How does a small protein grip a surface where charged and greasy side chains lie side by side? Covering the nonpolar ones risks stripping water from the charges next door, which then need new partners. That was the problem on this helical face of a Dps family protein from Microcella.

The target sequence was: MATVTAAPQGAKTAELTKGVAAHLTPVVIDLMALAVEGKQAHWHVRGVNFMPVHELLDALVDHAREFSDLAAERIVTLGQPLDARVATIGATTTVPAVSEGFQSTDALVAEVIAGIDATLVTLRSAIDELDEIDPVSQDLAIAITAALEKDRWFLFAHIAA

Our starting binder, a miniprotein of 66 residues, was: SREEIELEARKARRLSEFMEFLALAALQNPEESEEIAKRFEQAERWAEKTVARLKAAIAEYLRERQ

Predicted complex (target, then binder):
């Protein structure tokens, strides 16, 4: 006879899906904030390496939007709601705002990297917590982490000494 | 189960590729190498858990098919 996993009971299933929502919702929020701040930076970057940084910031924004959708869809597919409305994002994101107005390439890249780093902290916590809760959701968080680390690396290369 | 094996194997592959990336990034950005090494160590811990889970899943799968 097949051994059913330890999570098939209704209360445990509800606990599992609530756990996924609890740990992925902050990821959705930070990714949405990162997309907003990244686009702000994309519009206002000036100076050395303008074109490649302009393009890298837009690619980051695209990735952050795509990943936020994948994470949010995992939550709702499991039957849990999430709140990622604008006011909620503004109140709860760990991503710092970039400076307003036109800024040098170095300044905006450093600020966007800080936003990526904040998001990566949230992701690493989700990966740790989801290990015992839902390995499928953990795999998604790992994929997002790896992709954001590459985006970070490309941006950092433009300000490395 | 087959699904568990496939999932843990995919995670293991993903983590292996990620650790390779971090190692190469550390070589190319020496000023961040210490921080990248911390991220590498965390990924290594995830990989160790994944491999252990994969090994256990394979062993259970083979027992069930005897």
């Amino acid at each position: 006879m097949a051994t059913v996993t330890a999570a098939p009971q209704g209360a445990k299933t509800a606990e599992l899906t609530k756990g996924v929502a609890a740990h992925l919702t902050p990821v959705v929020i930070d990714l949405m904030a990162l997309a907003v701040e990244g686009k702000q930076a994309h519009w206002h970057v000036r100076g050395v390496n303008f074109m490649p940084v302009h393009e890298l910031l837009d690619a980051l924004v695209d990735h952050a939007r795509e990943f936020s959708d994948l994470a949010a869809e995992r939550i709702v597919t499991l039957g849990q709601p999430l709140d990622a409305r604008v006011a909620t994002i503004g109140a709860t994101t760990t991503v710092p705002a970039v400076s307003e107005g036109f800024q040098s390439t170095d300044a905006l890249v450093a600020e966007v990297i800080a936003g990526i780093d904040a998001t990566l902290v949230t992701l690493r916590s989700a990966i740790d917590e989801l290990d015992e809760i839902d390995p499928v959701s953990q795999d998604l968080a790992i994929a997002i982490t790896a992709a954001l680390e590459k985006d970070r690396w490309f941006l950092f290369a433009h300000i490395a000494a | 189960s087959r699904e568990e094996i496939e999932l843990e194997a995919r995670k293991a592959r993903r983590l292996s590729e990620f650790m390779e990336f971090l190692a190469l990034a550390a070589l190319q950005n020496p000023e961040e190498s210490e921080e990248i090494a911390k991220r590498f160590e965390q990924a290594e811990r995830w990989a160790e858990k994944t491999v252990a889970r994969l090994k256990a899943a394979i062993a259970e799968y083979l027992r069930e098919r005897q």

Every structure and binding outcome I describe came from computer prediction, and none was measured at the bench.

The binder's first helix ran along the target from Pro135 to Trp153, a loop reached target Phe156, and the second helix faced target Arg124 through Asp131. Each variant was built on the best design so far, the current lead, and compared with it. Replacements always refer to the binder.

Given Leu7Tyr/Phe21Tyr/Arg53His, the first variant was expected to fall far short of the starting design in binding. Leu7 had rested on target Pro135, Val136 and Asp139, Phe21 had reached target Trp153, and Arg53 had paired with target Asp131. Histidine is shorter and usually uncharged, so it might miss that pairing, but the variant had no reliable placement to inspect.

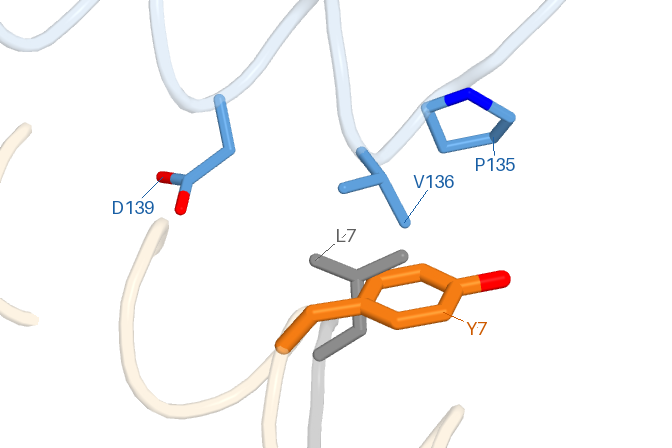
Leu7Tyr beside target Pro135, Val136 and Asp139, with the old side chain gray, the new one orange and target residues blue. Each close-up shows one of several predicted models, with close polar atoms joined by dashes; a bond that most other predictions lack is treated as absent in the text.

For predicted binding, Phe21Tyr/Glu32Phe was strongly detrimental. Tyr21 kept target Lys150 and Trp153 but left Glu149. In the loop, Phe32 still lay against target Phe156, but the salt bridge to target Arg152 was gone. An aromatic ring may have been poor compensation for that charge pair.

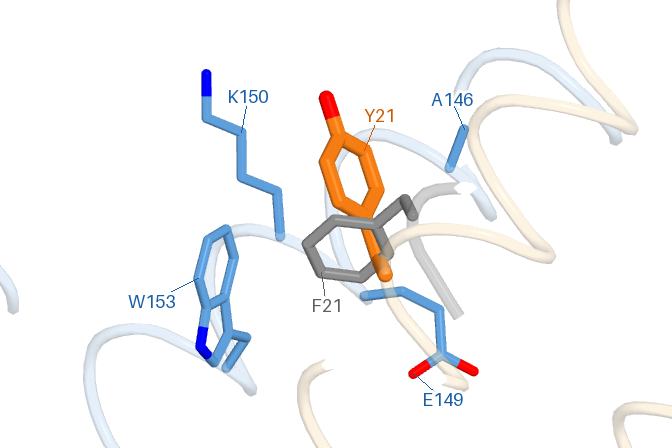
Phe21Tyr with target Ala146, Glu149, Lys150 and Trp153.

Carrying Phe18Leu/Arg53Lys, the binder formed a stronger modelled interaction and became the current lead. Leu18 covered target Thr145, Ala146 and Glu149, as the ring had, while binder Leu22 now reached Glu149 too. Lys53 kept the salt bridge to target Asp131 and added a hydrogen bond to its backbone. Perhaps the smaller leucine let the helix settle, though either replacement could have been responsible.

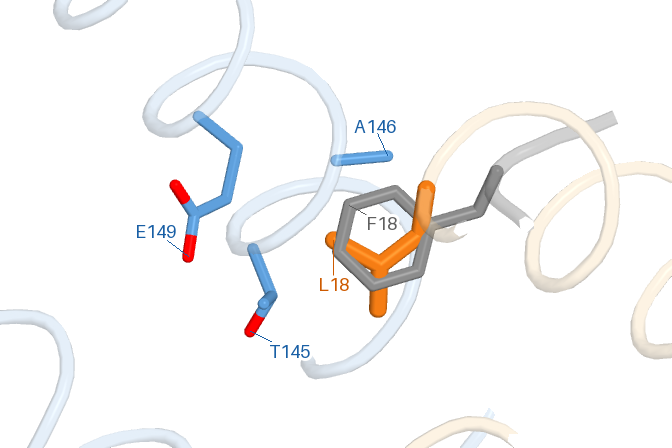
Phe18Leu with target Thr145, Ala146 and Glu149.

With Leu7Lys/Arg14Tyr/Gln28Ile, binding was expected to fall well below the current lead's. No dependable complex emerged. Arg14 had paired with target Asp139 while lying across Ile142 and Ala143, and Gln28 had hydrogen-bonded to target Trp153. Tyrosine lacks the charge for the first job, and isoleucine the polar group for the second.

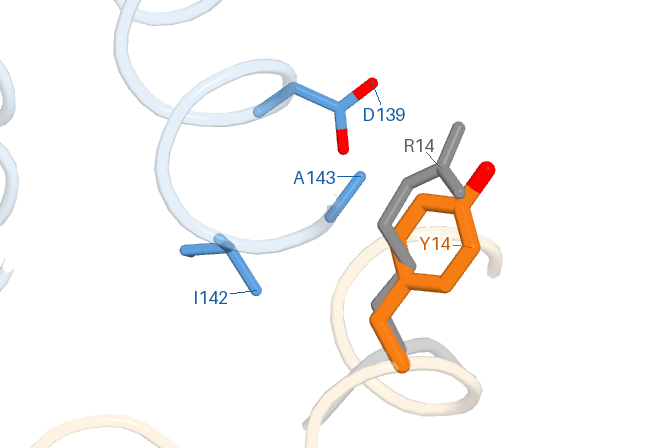
Arg14Tyr with target Asp139, Ile142 and Ala143.

Leu22Ala/Gln28Lys was predicted to harm binding greatly. Alanine gave up the contact Leu22 had made with target Glu149, and Lys28 only grazed target Trp153 and Ala160. Unlike glutamine, lysine cannot accept a hydrogen bond from the indole NH, which may have mattered.

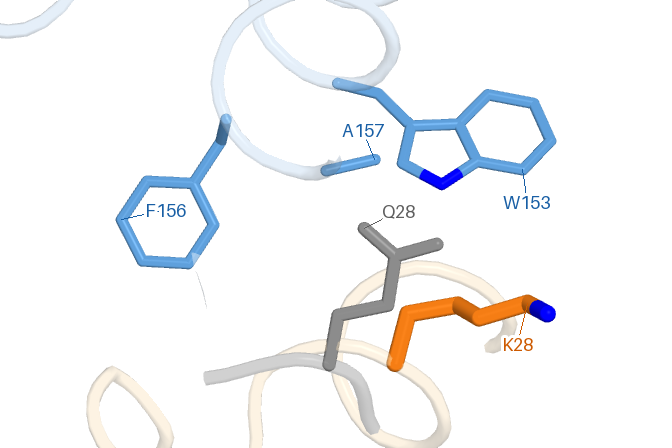
Gln28Lys with target Trp153, Phe156 and Ala157.

Bearing Leu7Phe/Leu22Arg/Leu24Met, the binder made a far weaker predicted interaction. These leucines had touched the target around Val136, at Glu149 and at Trp153, respectively. Arginine near a glutamate sounds attractive, but without a trustworthy placement there was no telling whether they met, or which replacement hurt.

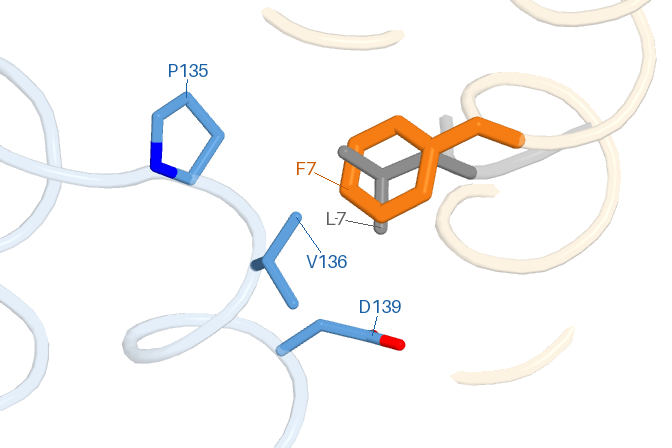
Leu7Phe with target Pro135, Val136 and Asp139.

Given Lys11Glu/Leu18Met/Leu24Asn, the variant was expected to trail the current lead badly. Its position on the target was again uncertain. Lys11 had hydrogen-bonded to target Gln138 and lain against Asp139, so reversing its charge plausibly brought repulsion. Asn24 also put a polar group where leucine had met target Trp153.

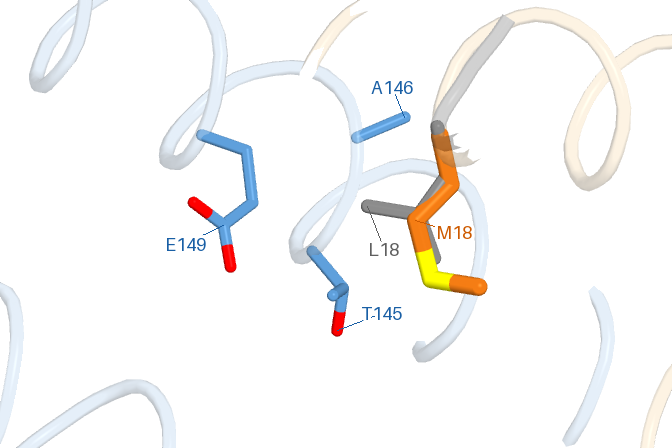
Leu18Met, laid onto the earlier design's pose, with target Thr145, Ala146 and Glu149.

For computed binding, Arg14Trp/Lys49Tyr was very damaging, and no clear binding arrangement appeared. Lys49 had only brushed target Asp131, so I suspected position 14, where a bulky, neutral ring had once more displaced a partner of target Asp139.

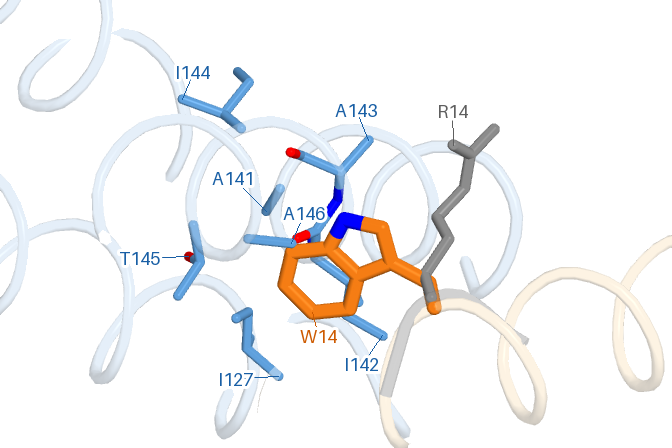
Arg14Trp, laid onto the earlier design's pose, with target Ile127 and Ala141 through Ala146.

Carrying Leu18Gln/Phe21Leu/Gln42Phe, the binder roughly matched the current lead in predicted binding. Gln18 only skimmed the patch leucine had covered, while Leu21 kept target Lys150 and Trp153 and traded Ala146 for Glu149. Phe42 exchanged hydrogen bonds to target Arg124 and Asp128 for packing against them and Ile127, and binder Arg45 gained a salt bridge to Asp128. Gains and losses may have cancelled, and the lead stayed.

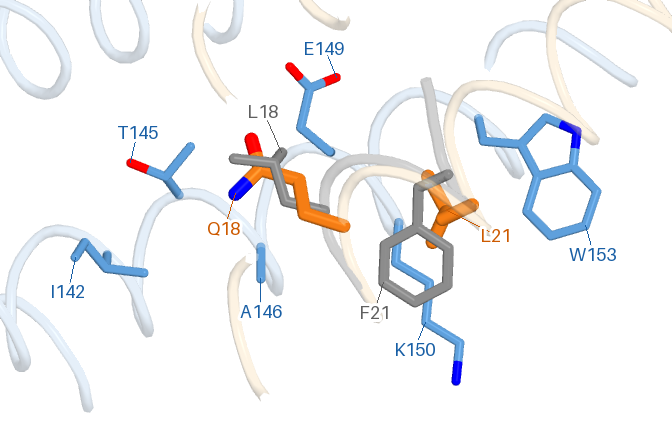
Phe21Leu and Leu18Gln with target Ile142, Thr145, Ala146, Glu149, Lys150 and Trp153.

With Leu15Met/Gln28Met/Arg39Gln, the variant was expected to bind far less well. Met15 retained target Ile142, and Met28 spread over target Trp153, Phe156, Ala157 and Ala160 in place of the hydrogen bond. But Gln39 lost the salt bridge to target Glu149, and binder Leu22 left that residue too. Extra greasy contact apparently did not repay those losses.

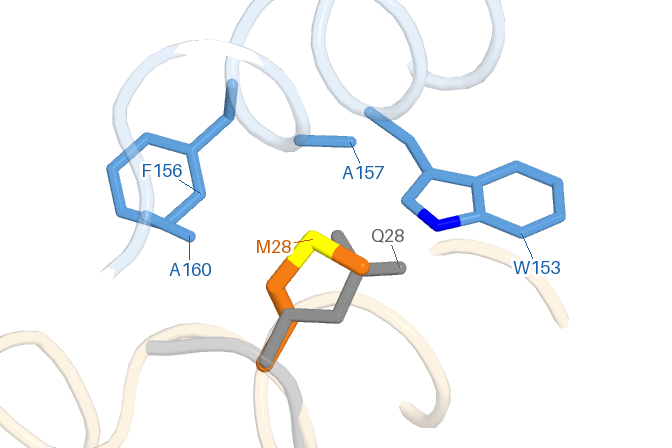
Gln28Met with target Trp153, Phe156, Ala157 and Ala160.

For predicted binding, Leu18Ile/Asn29Ser was about neutral, leaving the lead unchanged. Ile18 held target Thr145 and Ala146 but lost Glu149, and Ser29 met target Phe156 as asparagine had. Both positions seemed to tolerate a modest change of shape.

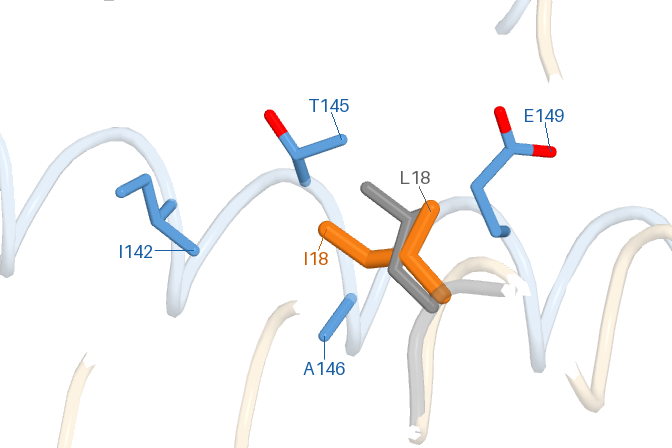
Leu18Ile with target Ile142, Thr145, Ala146 and Glu149.

Bearing Lys11Asn/Phe21Ile, the binder formed a weaker modelled interaction. The shorter Asn11 still touched target Asp139 but reached neither Gln138 nor Ile142, and binder Arg14 also slipped off Ile142. Ile21 lost target Trp153. Insufficient reach at either position could have explained the decline.

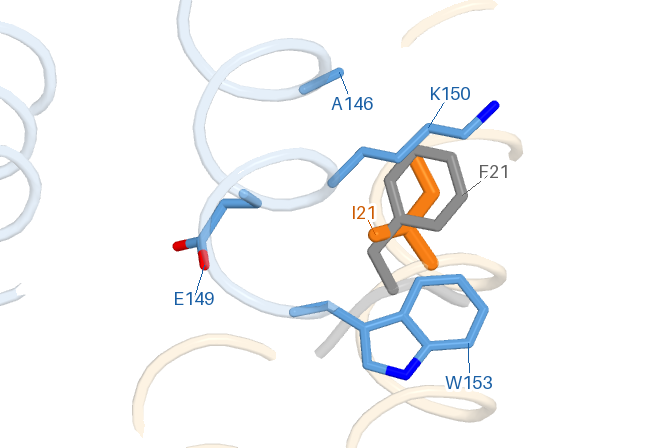
Phe21Ile with target Ala146, Glu149, Lys150 and Trp153.

Given Arg10Asn/Phe21Glu, the variant was expected to bind about as well as the current lead, which stayed in place. Asn10 turned a salt bridge with target Asp139 into a hydrogen bond. Glu21 made only glancing contact where phenylalanine had packed, suggesting that the ring was dispensable.

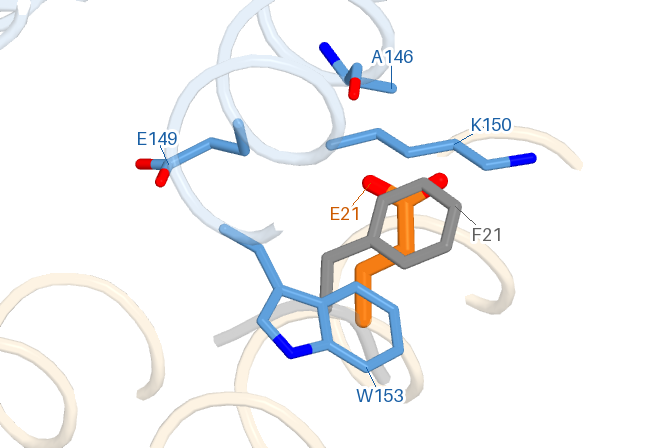
Phe21Glu with target Ala146, Glu149, Lys150 and Trp153.

For predicted binding, Phe21Leu/Glu31Gln/Ala47Tyr was beneficial, and this variant became the current lead. Leu21 again lay against target Glu149, Lys150 and Trp153. Gln31 settled on target Phe156, where glutamate had made no lasting contact, and binder Lys49 now packed against target Asp131. Tyr47, like the alanine before it, had no steady contact with the target. Leu21 had earlier appeared in a neutral variant, so I could not credit it alone.

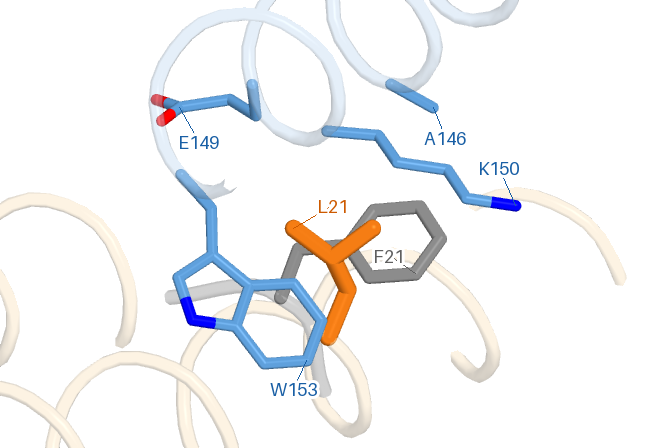
Phe21Leu with target Ala146, Glu149, Lys150 and Trp153.

Carrying Lys11Ile/Ser33Glu/Tyr61Asp, the binder made a much weaker computed interaction and found no convincing placement. Only Lys11 had steadily touched the target, and isoleucine could not reproduce its hydrogen bond to Gln138. The added negative charges may also have suited this acidic surface poorly.

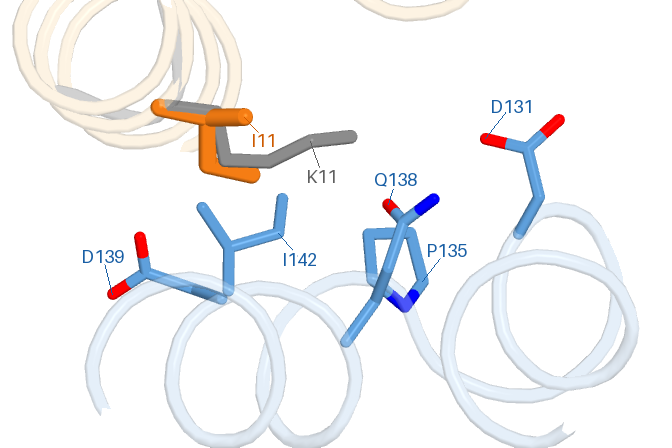
Lys11Ile, laid onto the earlier design's pose, with target Asp131, Pro135, Gln138, Asp139 and Ile142.

With Glu8Tyr/Leu24Thr/Ala59Glu, the variant was expected to fall short of the current lead. Position 8 still just grazed target Pro135, position 24 still met target Trp153, and position 59 remained off the interface. Threonine offers less nonpolar surface than leucine, but the contacts did not explain this result.

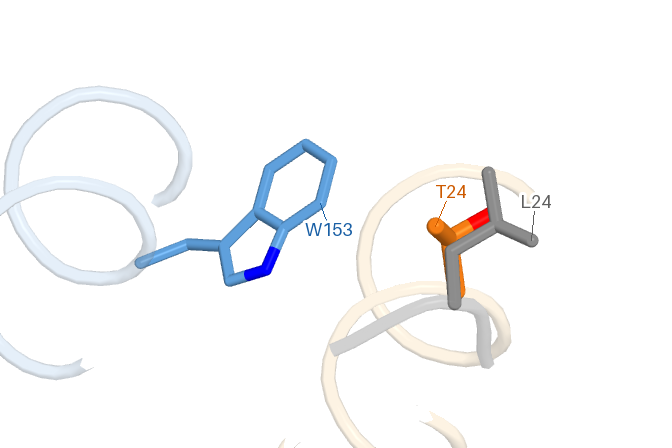
Leu24Thr with target Trp153.

Ala25Leu/Gln31Glu was detrimental to modelled binding. Both positions kept their partners, target Trp153 and Phe156 respectively, but binder Leu24 lost Trp153. The larger Leu25 may have crowded out its neighbor, or the restored charge may have sat poorly against Phe156.

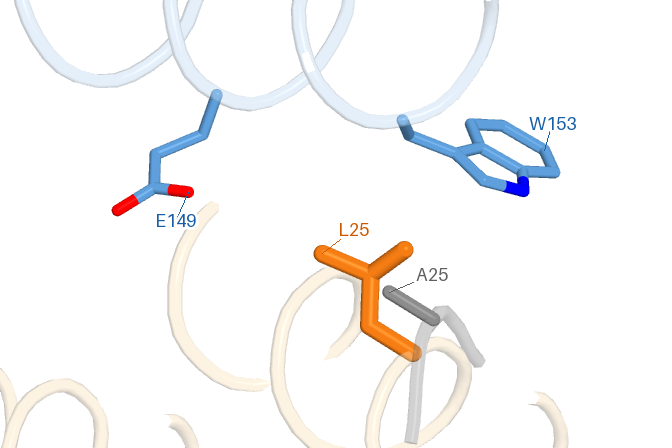
Ala25Leu with target Glu149 and Trp153.

Bearing Glu8Asp/Leu21His/Arg39Ala, the binder formed a far weaker predicted interaction. Asp8 lost a faint contact with target Pro135, and His21 retained only target Lys150. Ala39 removed a positive charge near target Arg124 and Arg152, but also the salt bridge to Glu149. As with glutamine there, that seemed a poor trade.

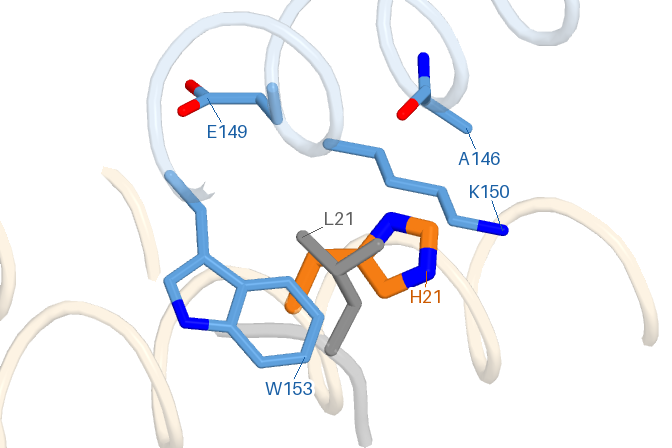
Leu21His with target Ala146, Glu149, Lys150 and Trp153.

Given Leu18Glu/Ala25Phe, binding was expected to drop far below the current lead's. Where leucine had covered target Ala146 and Glu149, Glu18 set a negative charge beside Glu149, probably repelling it. Phe25 reached target Phe156 as well as Trp153, but binder Leu22 lost Glu149.

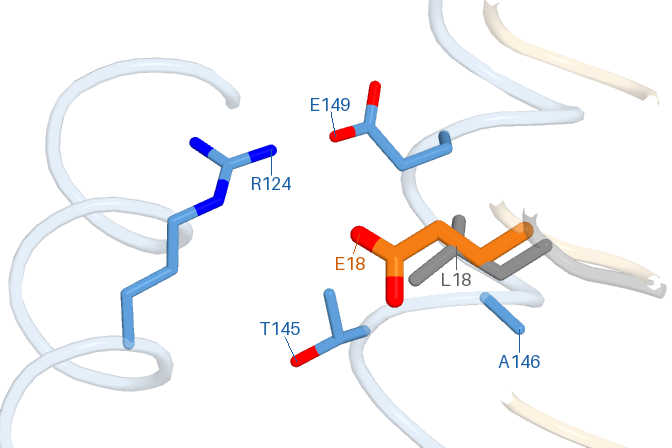
Leu18Glu with target Arg124, Thr145, Ala146 and Glu149.

The best design overall therefore carried Phe18Leu/Phe21Leu/Glu31Gln/Ala47Tyr/Arg53Lys. It was predicted to bind far better than the starting design, with a confidently modelled interface.

Its sequence was: SREEIELEARKARRLSELMELLALAALQNPQESEEIAKRFEQAERWYEKTVAKLKAAIAEYLRERQ

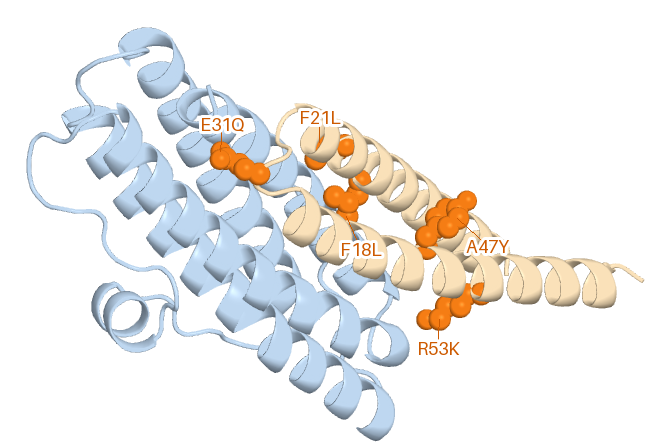
The whole final complex, with the target pale blue, the binder pale orange and side chains that differ from the start as orange spheres.

So what did this target want? Replacements always came in groups, so each preference is an inference. At one end of the first helix, the predictions favored Leu7 on target Pro135 and Val136, and Leu15 on target Ile142. Between them they favored long, positive Lys11 and Arg14, whose stems covered Ile142 while their tips served target Gln138 and Asp139. Binder position 10 tolerated a neutral hydrogen-bonding partner.

In the middle, they favored leucines at binder positions 18, 21, 22 and 24, along the target from Ala146 to Trp153, although 18 and 21 accepted some alternatives. Around target Trp153 and Phe156, they favored a small Ala25, a hydrogen-bonding Gln28 and a neutral Gln31.

Elsewhere they favored complementary charges: binder Glu32 for target Arg152, Arg39 for target Glu149, and Lys49 and Lys53 for target Asp131. Binder Trp46, never varied, covered target Arg124 and Ile127.

The predictions argued against aromatic rings at binder positions 7 and 14, tyrosine or histidine at 21, bulk at 25, and acids at 11 or 18, next to the target's own. Above all, they argued against giving up the charge pairs at 14, 32 or 39 in the hope that packing would make up the difference.